Designing a minibinder against a Streptomyces nuclear transport factor 2 family protein

The target was a nuclear transport factor 2 family protein from Streptomyces.

Target sequence: MTTYATEPRLGTDRTALYVEVQQFYARQVRLLDDLRAEEFAATFTADGVFAPSPGIPPARGREAIAAELRAAHVRRFGTEPVRRRHWYNMLSVDPGPDDSLITHYYTLVMVSRPWDPVPVVSPSSVVEDVLVYEGGELRTRERRVTPDHQSF

Starting binder sequence: MAGLTFDELRRLYDQLMYRYDFFLDETGDPEDLERAMELSARVRAAFAEIAEHKGGDLSPEEYARKAAEARAAMVELAEYIEEVRERRRRR

Folding the sequences together gives this model.
């Protein structure tokens, strides 16, 4: 007996899931870039954790996540007129425990200022997320960001 | 001695703010953060006074004065960042 075709290909379920996660990130990243802090935090679970850097304590829960987004912006830019754009690339999506998803991706953050037509990259990072379904919708349970300069 | 052109000052500003961004990612001490934020606010305010004019509304004398003030603020922040990093290396 020959059973050379019994294993499913990396298939439609994984492809559909990948697209679903990409759409989730496309919506979530616009909230982040537009500094819509409460809406961004609402894309996390109620007990969500956002670790923006190894050197910065994690923000736990939606209120702390929204506060950290606002505080981090003030720390970096004050009231300076800047436009930030997070570019996510090289996304991978793997199954985790209890129907969670483990994602990894690279980010480049482009910072533009009105006096300079050339944006600056700050930072380049690796991100690991844990995503879960709540009420049929994806939510971020944990985000850990490691900027490249802190990974040596 | 001749002063910096706006393009030269802008490049120094961009380089410094890039270093400041990395410093923020490394520093967890609240007192160090508070001081760095104060210094960076002075740098941003001084540079913004020049950038708002794009070099068009300032006399050469006014530009030179404002550019010198911005440069001094930049040096102060840069020196503070290095002081904190040296302190951390010695631990």
């Amino acid at each position: 007996m020959t059973t050379y075709a019994t294993e499913p290909r990396l298939g439609t379920d994984r492809t559909a899931l990948y697209v679903e996660v990409q759409q989730f990130y496309a919506r979530q990243v616009r909230l982040l870039d537009d500094l819509r802090a409460e809406e961004f935090a609402a894309t996390f679970t109620a007990d969500g954790v956002f670790a923006p850097s190894p050197g910065i304590p994690p923000a736990r829960g939606r209120e702390a996540i929204a506060a950290e987004l606002r505080a981090a912006h003030v720390r970096r830019f004050g009231t300076e007129p800047v436009r930030r754009r997070h570019w996510y690339n090289m996304l991978s999506v793997d199954p985790g425990p209890d129907d969670s998803l483990i994602t990894h991706y690279y980010t480049l953050v482009m910072v533009s200022r009105p006096w300079d037509p050339v944006p600056v990259v700050s930072p380049s990072s690796v991100v690991e997320d844990v995503l879960v379904y709540e009420g049929g919708e994806l939510r971020t349970r944990e985000r850990r960001v490691t900027p490249d300069h802190q990974s040596f | 001695m001749a002063g910096l052109t706006f393009d030269e000052l802008r490049r120094l500003y961009d380089q410094l703010m890039y270093r400041y961004d990395f410093f923020l990612d490394e520093t967890g001490d609240p007192e160090d953060l508070e001081r760095a934020m104060e210094l960076s606010a002075r740098v941003r305010a001084a540079f913004a006074e020049i950038a708002e004019h794009k070099g068009g509304d300032l006399s050469p004398e006014e530009y030179a004065r404002k550019a010198a003030e911005a440069r001094a603020a930049m040096v102060e922040l840069a020196e503070y960042i290095e002081e904190v990093r040296e302190r951390r290396r010695r631990r």

All structures and binding effects described here were computed, and none was measured.

Were the binder to take on M17E/F22I, the model predicted, binding would improve greatly. Binder Met17, on the first helix, had only grazed target Arg76 and Arg113, whereas Glu17 lay against Arg76 and formed a salt bridge with it. Binder Ile22 met target His149 as Phe22 had, and binder Asp21 lost its hydrogen bond to target Ser122. The new charge pair was a plausible cause, though neither substitution was tested alone. This candidate became the running best.

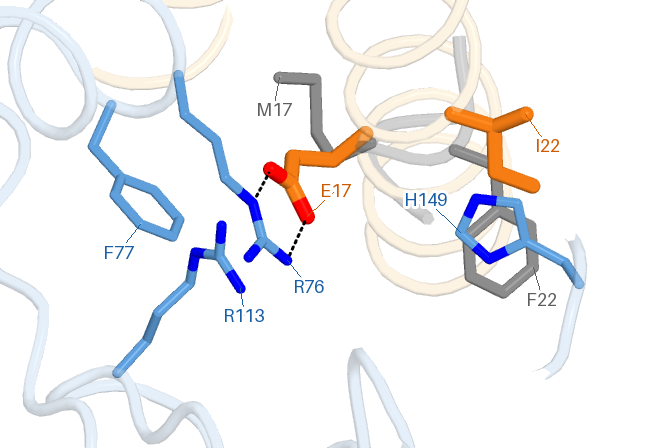
M17E/F22I beside target Arg76, Arg113 and His149, with old side chains in gray, new ones in orange and target residues in blue. Each close-up shows one of several predicted models, with close polar atoms joined by dashes; the description keeps to bonds found in a majority of the models.

As for E17D/R44L, the binder ended up with weaker predicted binding, and both were dropped. The shorter Asp17 formed salt bridges with target Arg76 and Arg113 but no longer lay against Arg76. On the binder's second helix, Leu44 stayed against target Phe77 and Glu80 but could not replace arginine's hydrogen bond to the Phe77 backbone. Either loss may have mattered.

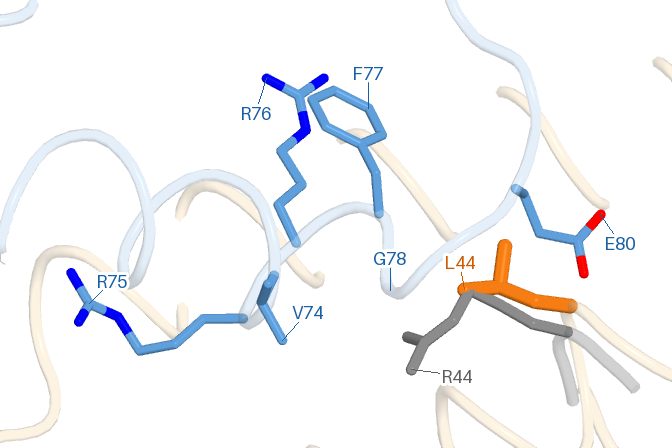
R44L near target Phe77 and Glu80.

According to the model, L24F/M37Q likely diminished binding greatly, so the running best stood. Binder Leu24 had rested against target Arg75 and Arg76, and binder Met37 against Arg75. Nonpolar side chains can suit arginine's hydrocarbon stem, and added bulk or polarity may have spoiled that fit, but the candidate could not be placed reliably enough to tell.

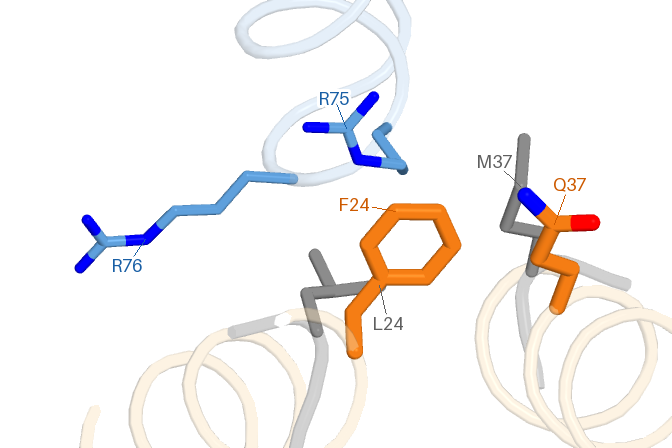
L24F/M37Q beside target Arg75 and Arg76.

Taking on I22Y/M37D brought a large predicted loss of binding, and neither substitution was kept. It put a larger ring where binder Ile22 had met target His149, and a short acid where binder Met37 had met target Arg75. The modelled complex was too uncertain to show new contacts or assign blame.

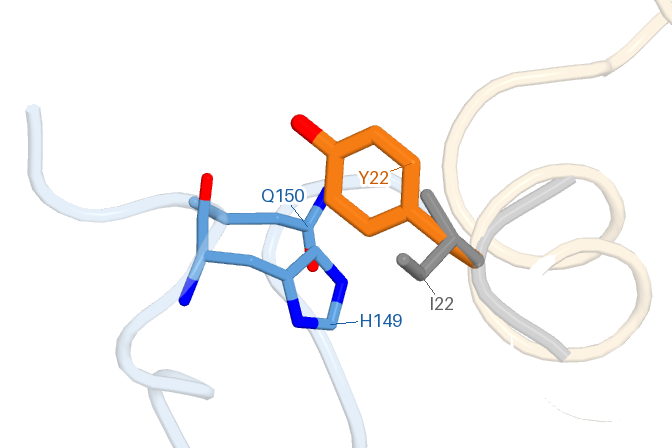
I22Y laid onto the earlier design's pose, near target His149 and Gln150.

With D14S/R44V, the binder was expected to bind about as well as before, and the running best was unchanged. Binder Ser14 removed a negative charge near target Asp116 but only brushed target Val120. Binder Val44 still met target Glu80 but lost both the contact and the backbone hydrogen bond with target Phe77. The effects may have cancelled, or both may have been small.

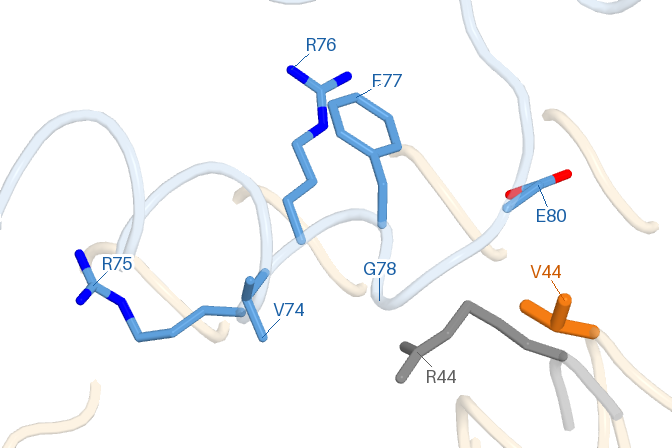
R44V near target Phe77 and Glu80.

The model indicated that D21E/D25V likely weakened binding, and the pair was set aside. Binder Glu21 still touched target Arg76 but lacked the salt bridge that Asp21 had made, a reminder that keeping a charge need not preserve its geometry. At binder position 25, valine traded contact with target Ser53 for the nonpolar Ile56.

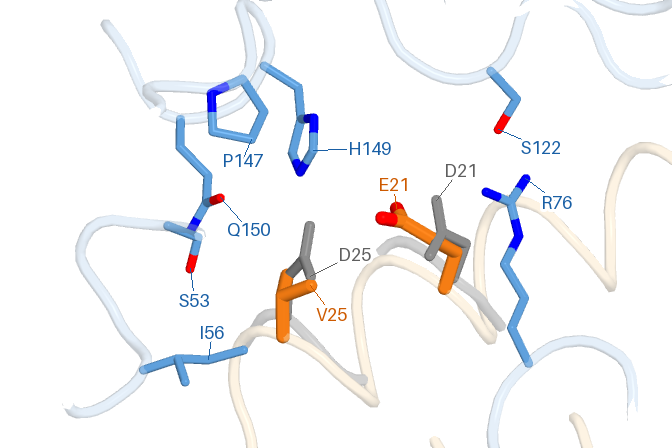
D21E/D25V among target Ser53, Ile56 and Arg76.

Adopting F6K/F47M would have left predicted binding much the same, and neither was carried forward. Both binder phenylalanines had leaned on Trp115, in a target loop. Lys6 made no lasting contact, while Met47 stayed against the indole ring. This suggested that the contact from position 6 was dispensable and that a flexible nonpolar chain could serve at 47.

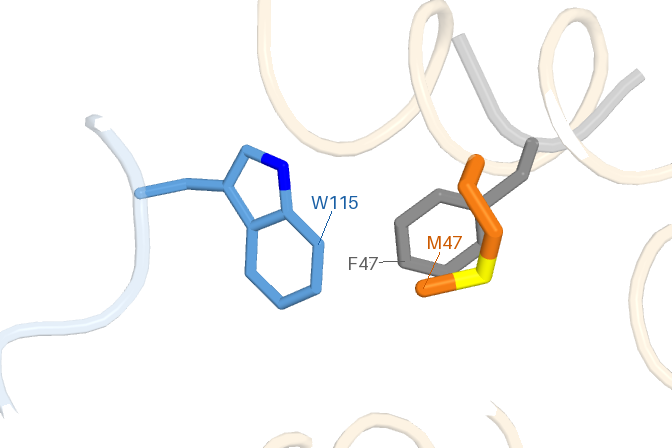
F47M beside target Trp115.

As for F47Y/E52Q, the binder came out binding worse in the model, and the running best stayed. Binder Tyr47 lost its hold on target Trp115, which Gln52 only skimmed, and binder Arg10 no longer lay against target Asp116. Tyrosine's hydroxyl may have been awkward in a spot that suited phenylalanine and methionine.

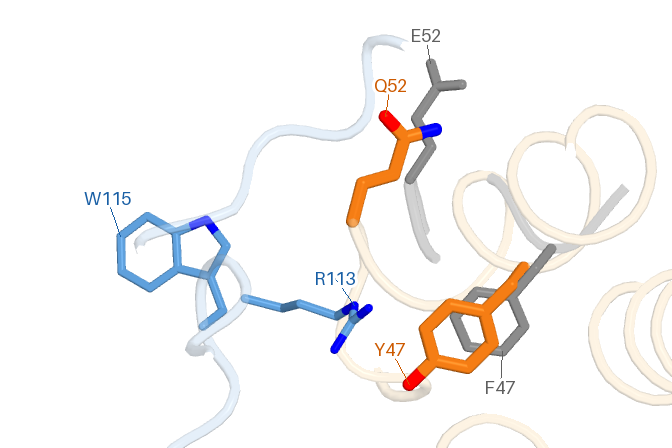
F47Y/E52Q near target Arg113 and Trp115.

From what the model said, Y18V/A51I likely enhanced binding, and this candidate became the running best. Both binder positions kept their partners, Val18 against target Ser122 and Ile51 against target Trp115. Elsewhere, binder Asp21 regained its hydrogen bond to Ser122, and binder Glu26 gained one to target His149. A smaller side chain on one helix and a larger one on the other may have let the binder settle more favorably.

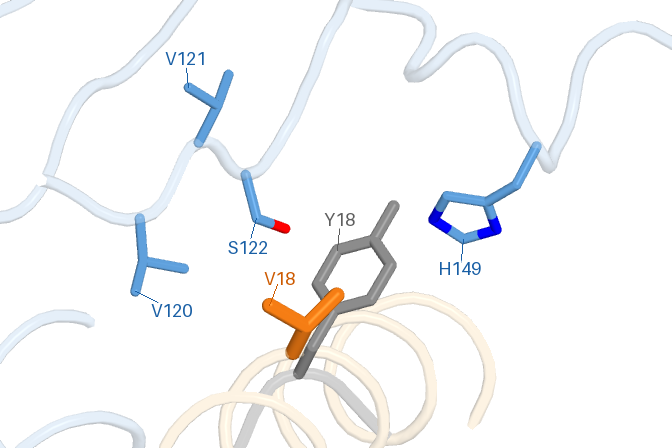
Y18V near target Val120, Ser122 and His149.

Adding D14Q/T27V/D32A resulted in a predicted improvement in binding, and all three entered the running best. Binder Asp14 had paired with target Arg113 but also sat near the like-charged Asp116. Neutral Gln14 instead hydrogen-bonded to Asp116 and lay against target Trp115 and Val120, while binder Glu17 picked up a salt bridge to Arg113. Replacing repulsion with a hydrogen bond, which serine had not formed, could explain the gain. Binder positions 27 and 32 had no persistent target contact, though indirect effects remained possible.

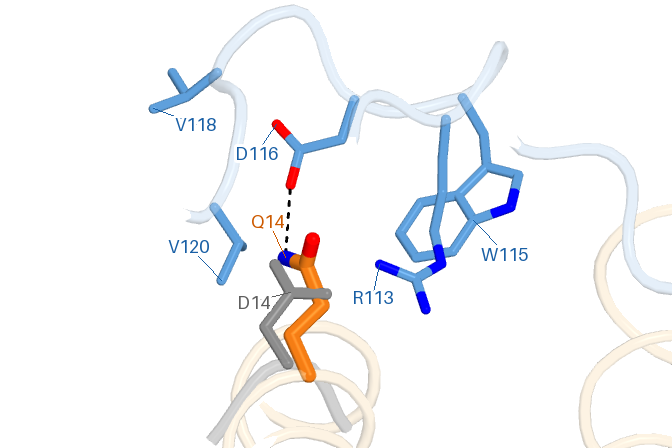
D14Q among target Arg113, Trp115, Asp116 and Val120.

With M37L/E52R, computed binding ended up about where it had been, and the pair was not kept. Binder Leu37 took over methionine's contact with target Arg75, although binder Leu33 lost its own. Binder Arg52 found no stable partner. Another nonpolar side chain thus seemed acceptable at 37.

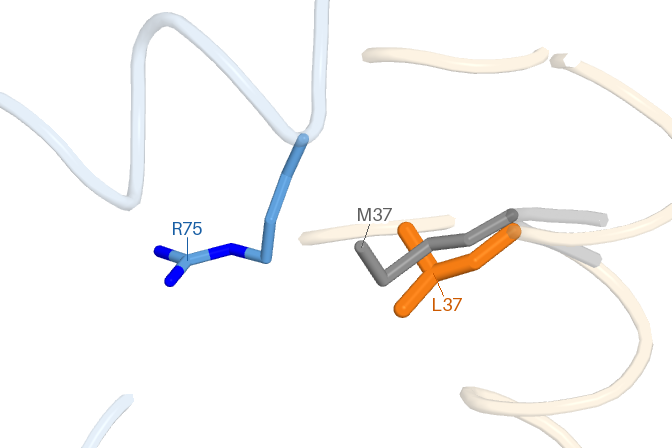
M37L beside target Arg75.

By the model's account, F6L/L24V likely reduced binding sharply, and it was discarded. Binder position 6 had no lasting target contact before or after, but the shorter Val24 scarcely reached target Arg75 and Arg76. Salt bridges from binder Glu17 to target Arg76 and from binder Arg10 to target Asp116 also disappeared, though binder Asp25 gained one to Arg76. Leucine's reach may have helped hold the wider interface in register.

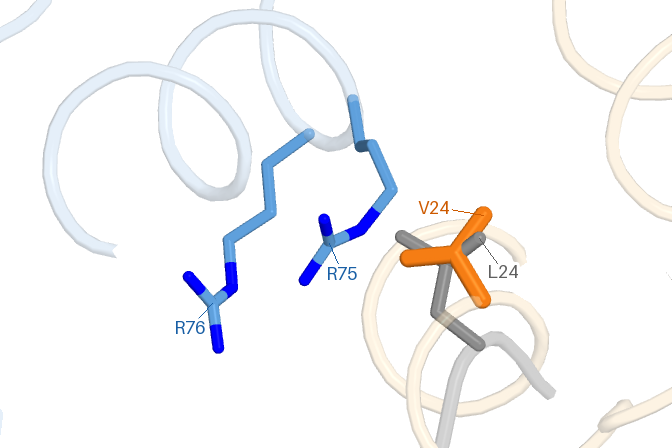
L24V beside target Arg75 and Arg76.

Introducing I22L/D25E/F47V led to a predicted loss of binding, leaving the running best in place. Binder Leu22 added a backbone hydrogen bond with target His149. Binder Glu25 lost aspartate's hydrogen bond to His149 but reached target Ser53 and Pro147. The small Val47 fell away from target Trp115, a plausible cost that could not be separated from the others.

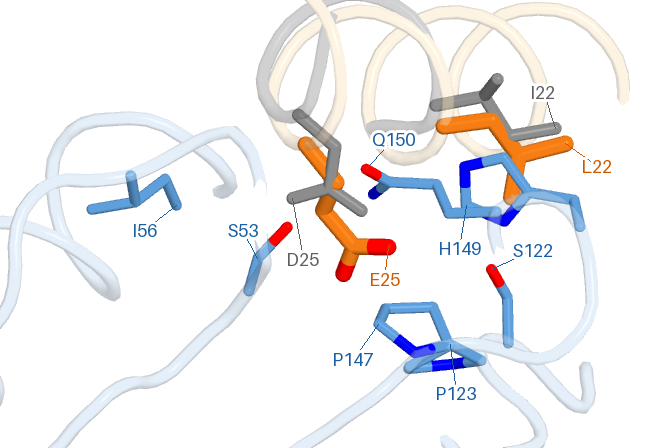
I22L/D25E among target Ser53, Pro147, His149 and Gln150.

As for R10H/F47Y, modelled binding was poorer, and both were dropped. Binder His10 hydrogen-bonded to target Asp116 but lacked arginine's salt bridge and its contact with target Trp115. Binder Tyr13 and Gln14 also lost touch with Trp115. Tyr47 did meet that ring this time, so lost contact at 47 could not explain both candidates carrying it.

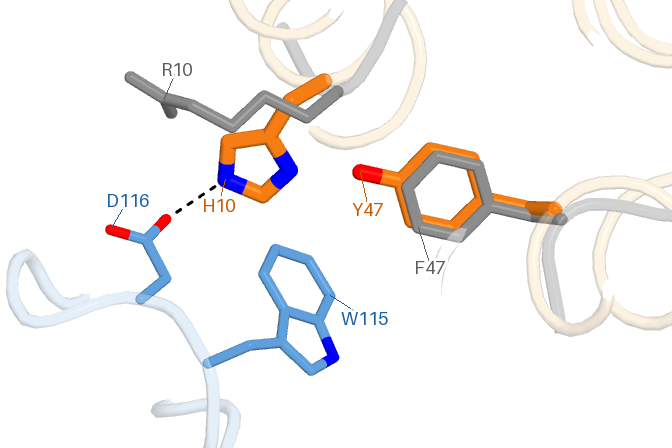
R10H/F47Y beside target Trp115 and Asp116.

The model suggested that R10Y/Y20N/D21T likely weakened binding greatly, and none was retained. The substitutions removed the binder charges that had paired with target Asp116 and Arg76, along with binder Tyr20, which had lain against target Arg75 and Arg76 and hydrogen-bonded to the Arg75 backbone. No trustworthy arrangement emerged to show which loss mattered most.

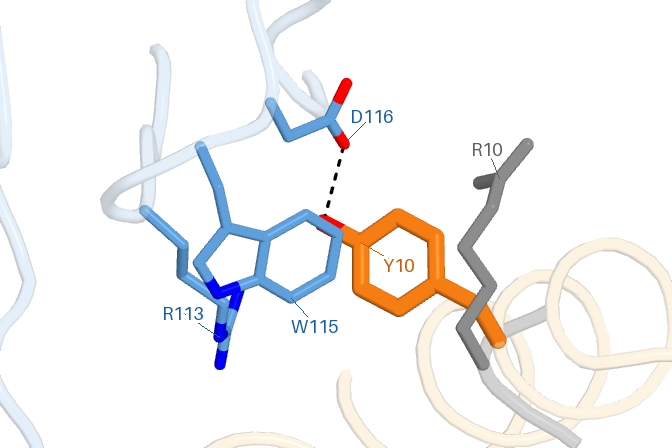
R10Y near target Arg113, Trp115 and Asp116.

Had the binder kept L33H/M37L, the expected result would have been weaker binding, so the running best stood. Binder His33 lost leucine's contact with target Arg75, Leu37 only grazed that residue, and binder Leu24 slipped off target Arg76. Since M37L had been tolerated in another pairing, the more polar histidine was the likelier cause.

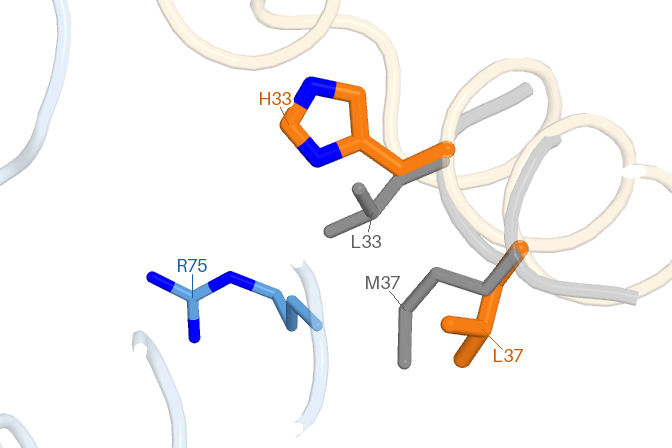
L33H/M37L beside target Arg75.

With D21S/I51A, the binder ended up with similar predicted binding, and neither was adopted. Binder Ser21 gave up the salt bridge to target Arg76 but still touched it and hydrogen-bonded to target Ser122, perhaps in compensation. Binder Ala51 still met target Trp115, now joined by binder Phe6.

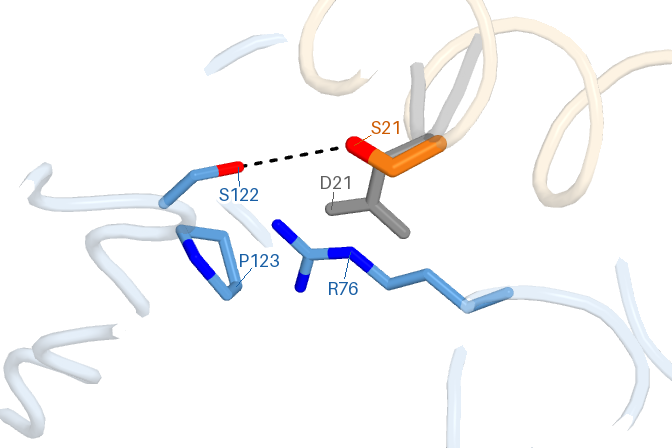
D21S near target Arg76 and Ser122.

The best design overall carried D14Q/M17E/Y18V/F22I/T27V/D32A/A51I. It was predicted to bind far better than the start, with a confidently modelled interface.

Its sequence: MAGLTFDELRRLYQQLEVRYDIFLDEVGDPEALERAMELSARVRAAFAEIIEHKGGDLSPEEYARKAAEARAAMVELAEYIEEVRERRRRR

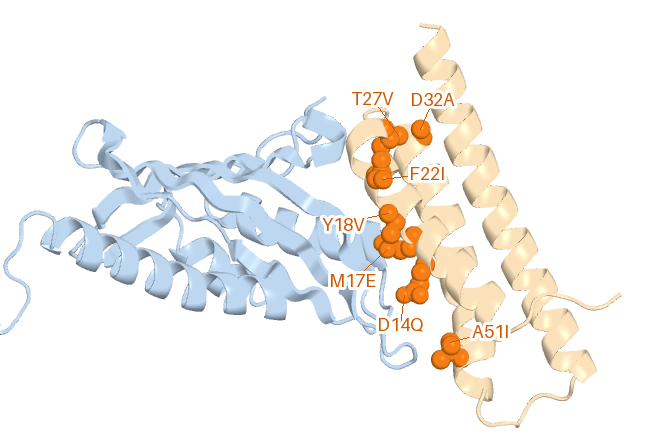
The whole final complex, with the target in pale blue, the binder in pale orange and side chains that differ from the start as orange spheres.

The predictions favored a binder that surrounded target Arg75 and Arg76 with both charge and nonpolar surface. Binder Glu17 and Asp21 supplied the salt bridges, though serine was tolerated at 21, while Tyr20, Leu24, Leu33 and methionine or leucine at 37 supplied the close fit. Around target Trp115 and Asp116, they favored binder Arg10, Tyr13, a neutral hydrogen-bonding Gln14, phenylalanine or methionine at 47, and a nonpolar residue at 51. Binder Val18 at target Ser122, Ile22 and Asp25 at target His149, and Arg44 at target Phe77 completed the interface.

The predictions disfavored candidates that shrank or enlarged binder Leu24, put polar residues at 33 or 37, placed tyrosine or valine at 47, shortened Glu17, or replaced Arg10, Tyr20 or Asp25. Because every candidate combined substitutions, these preferences for single positions remained inferences.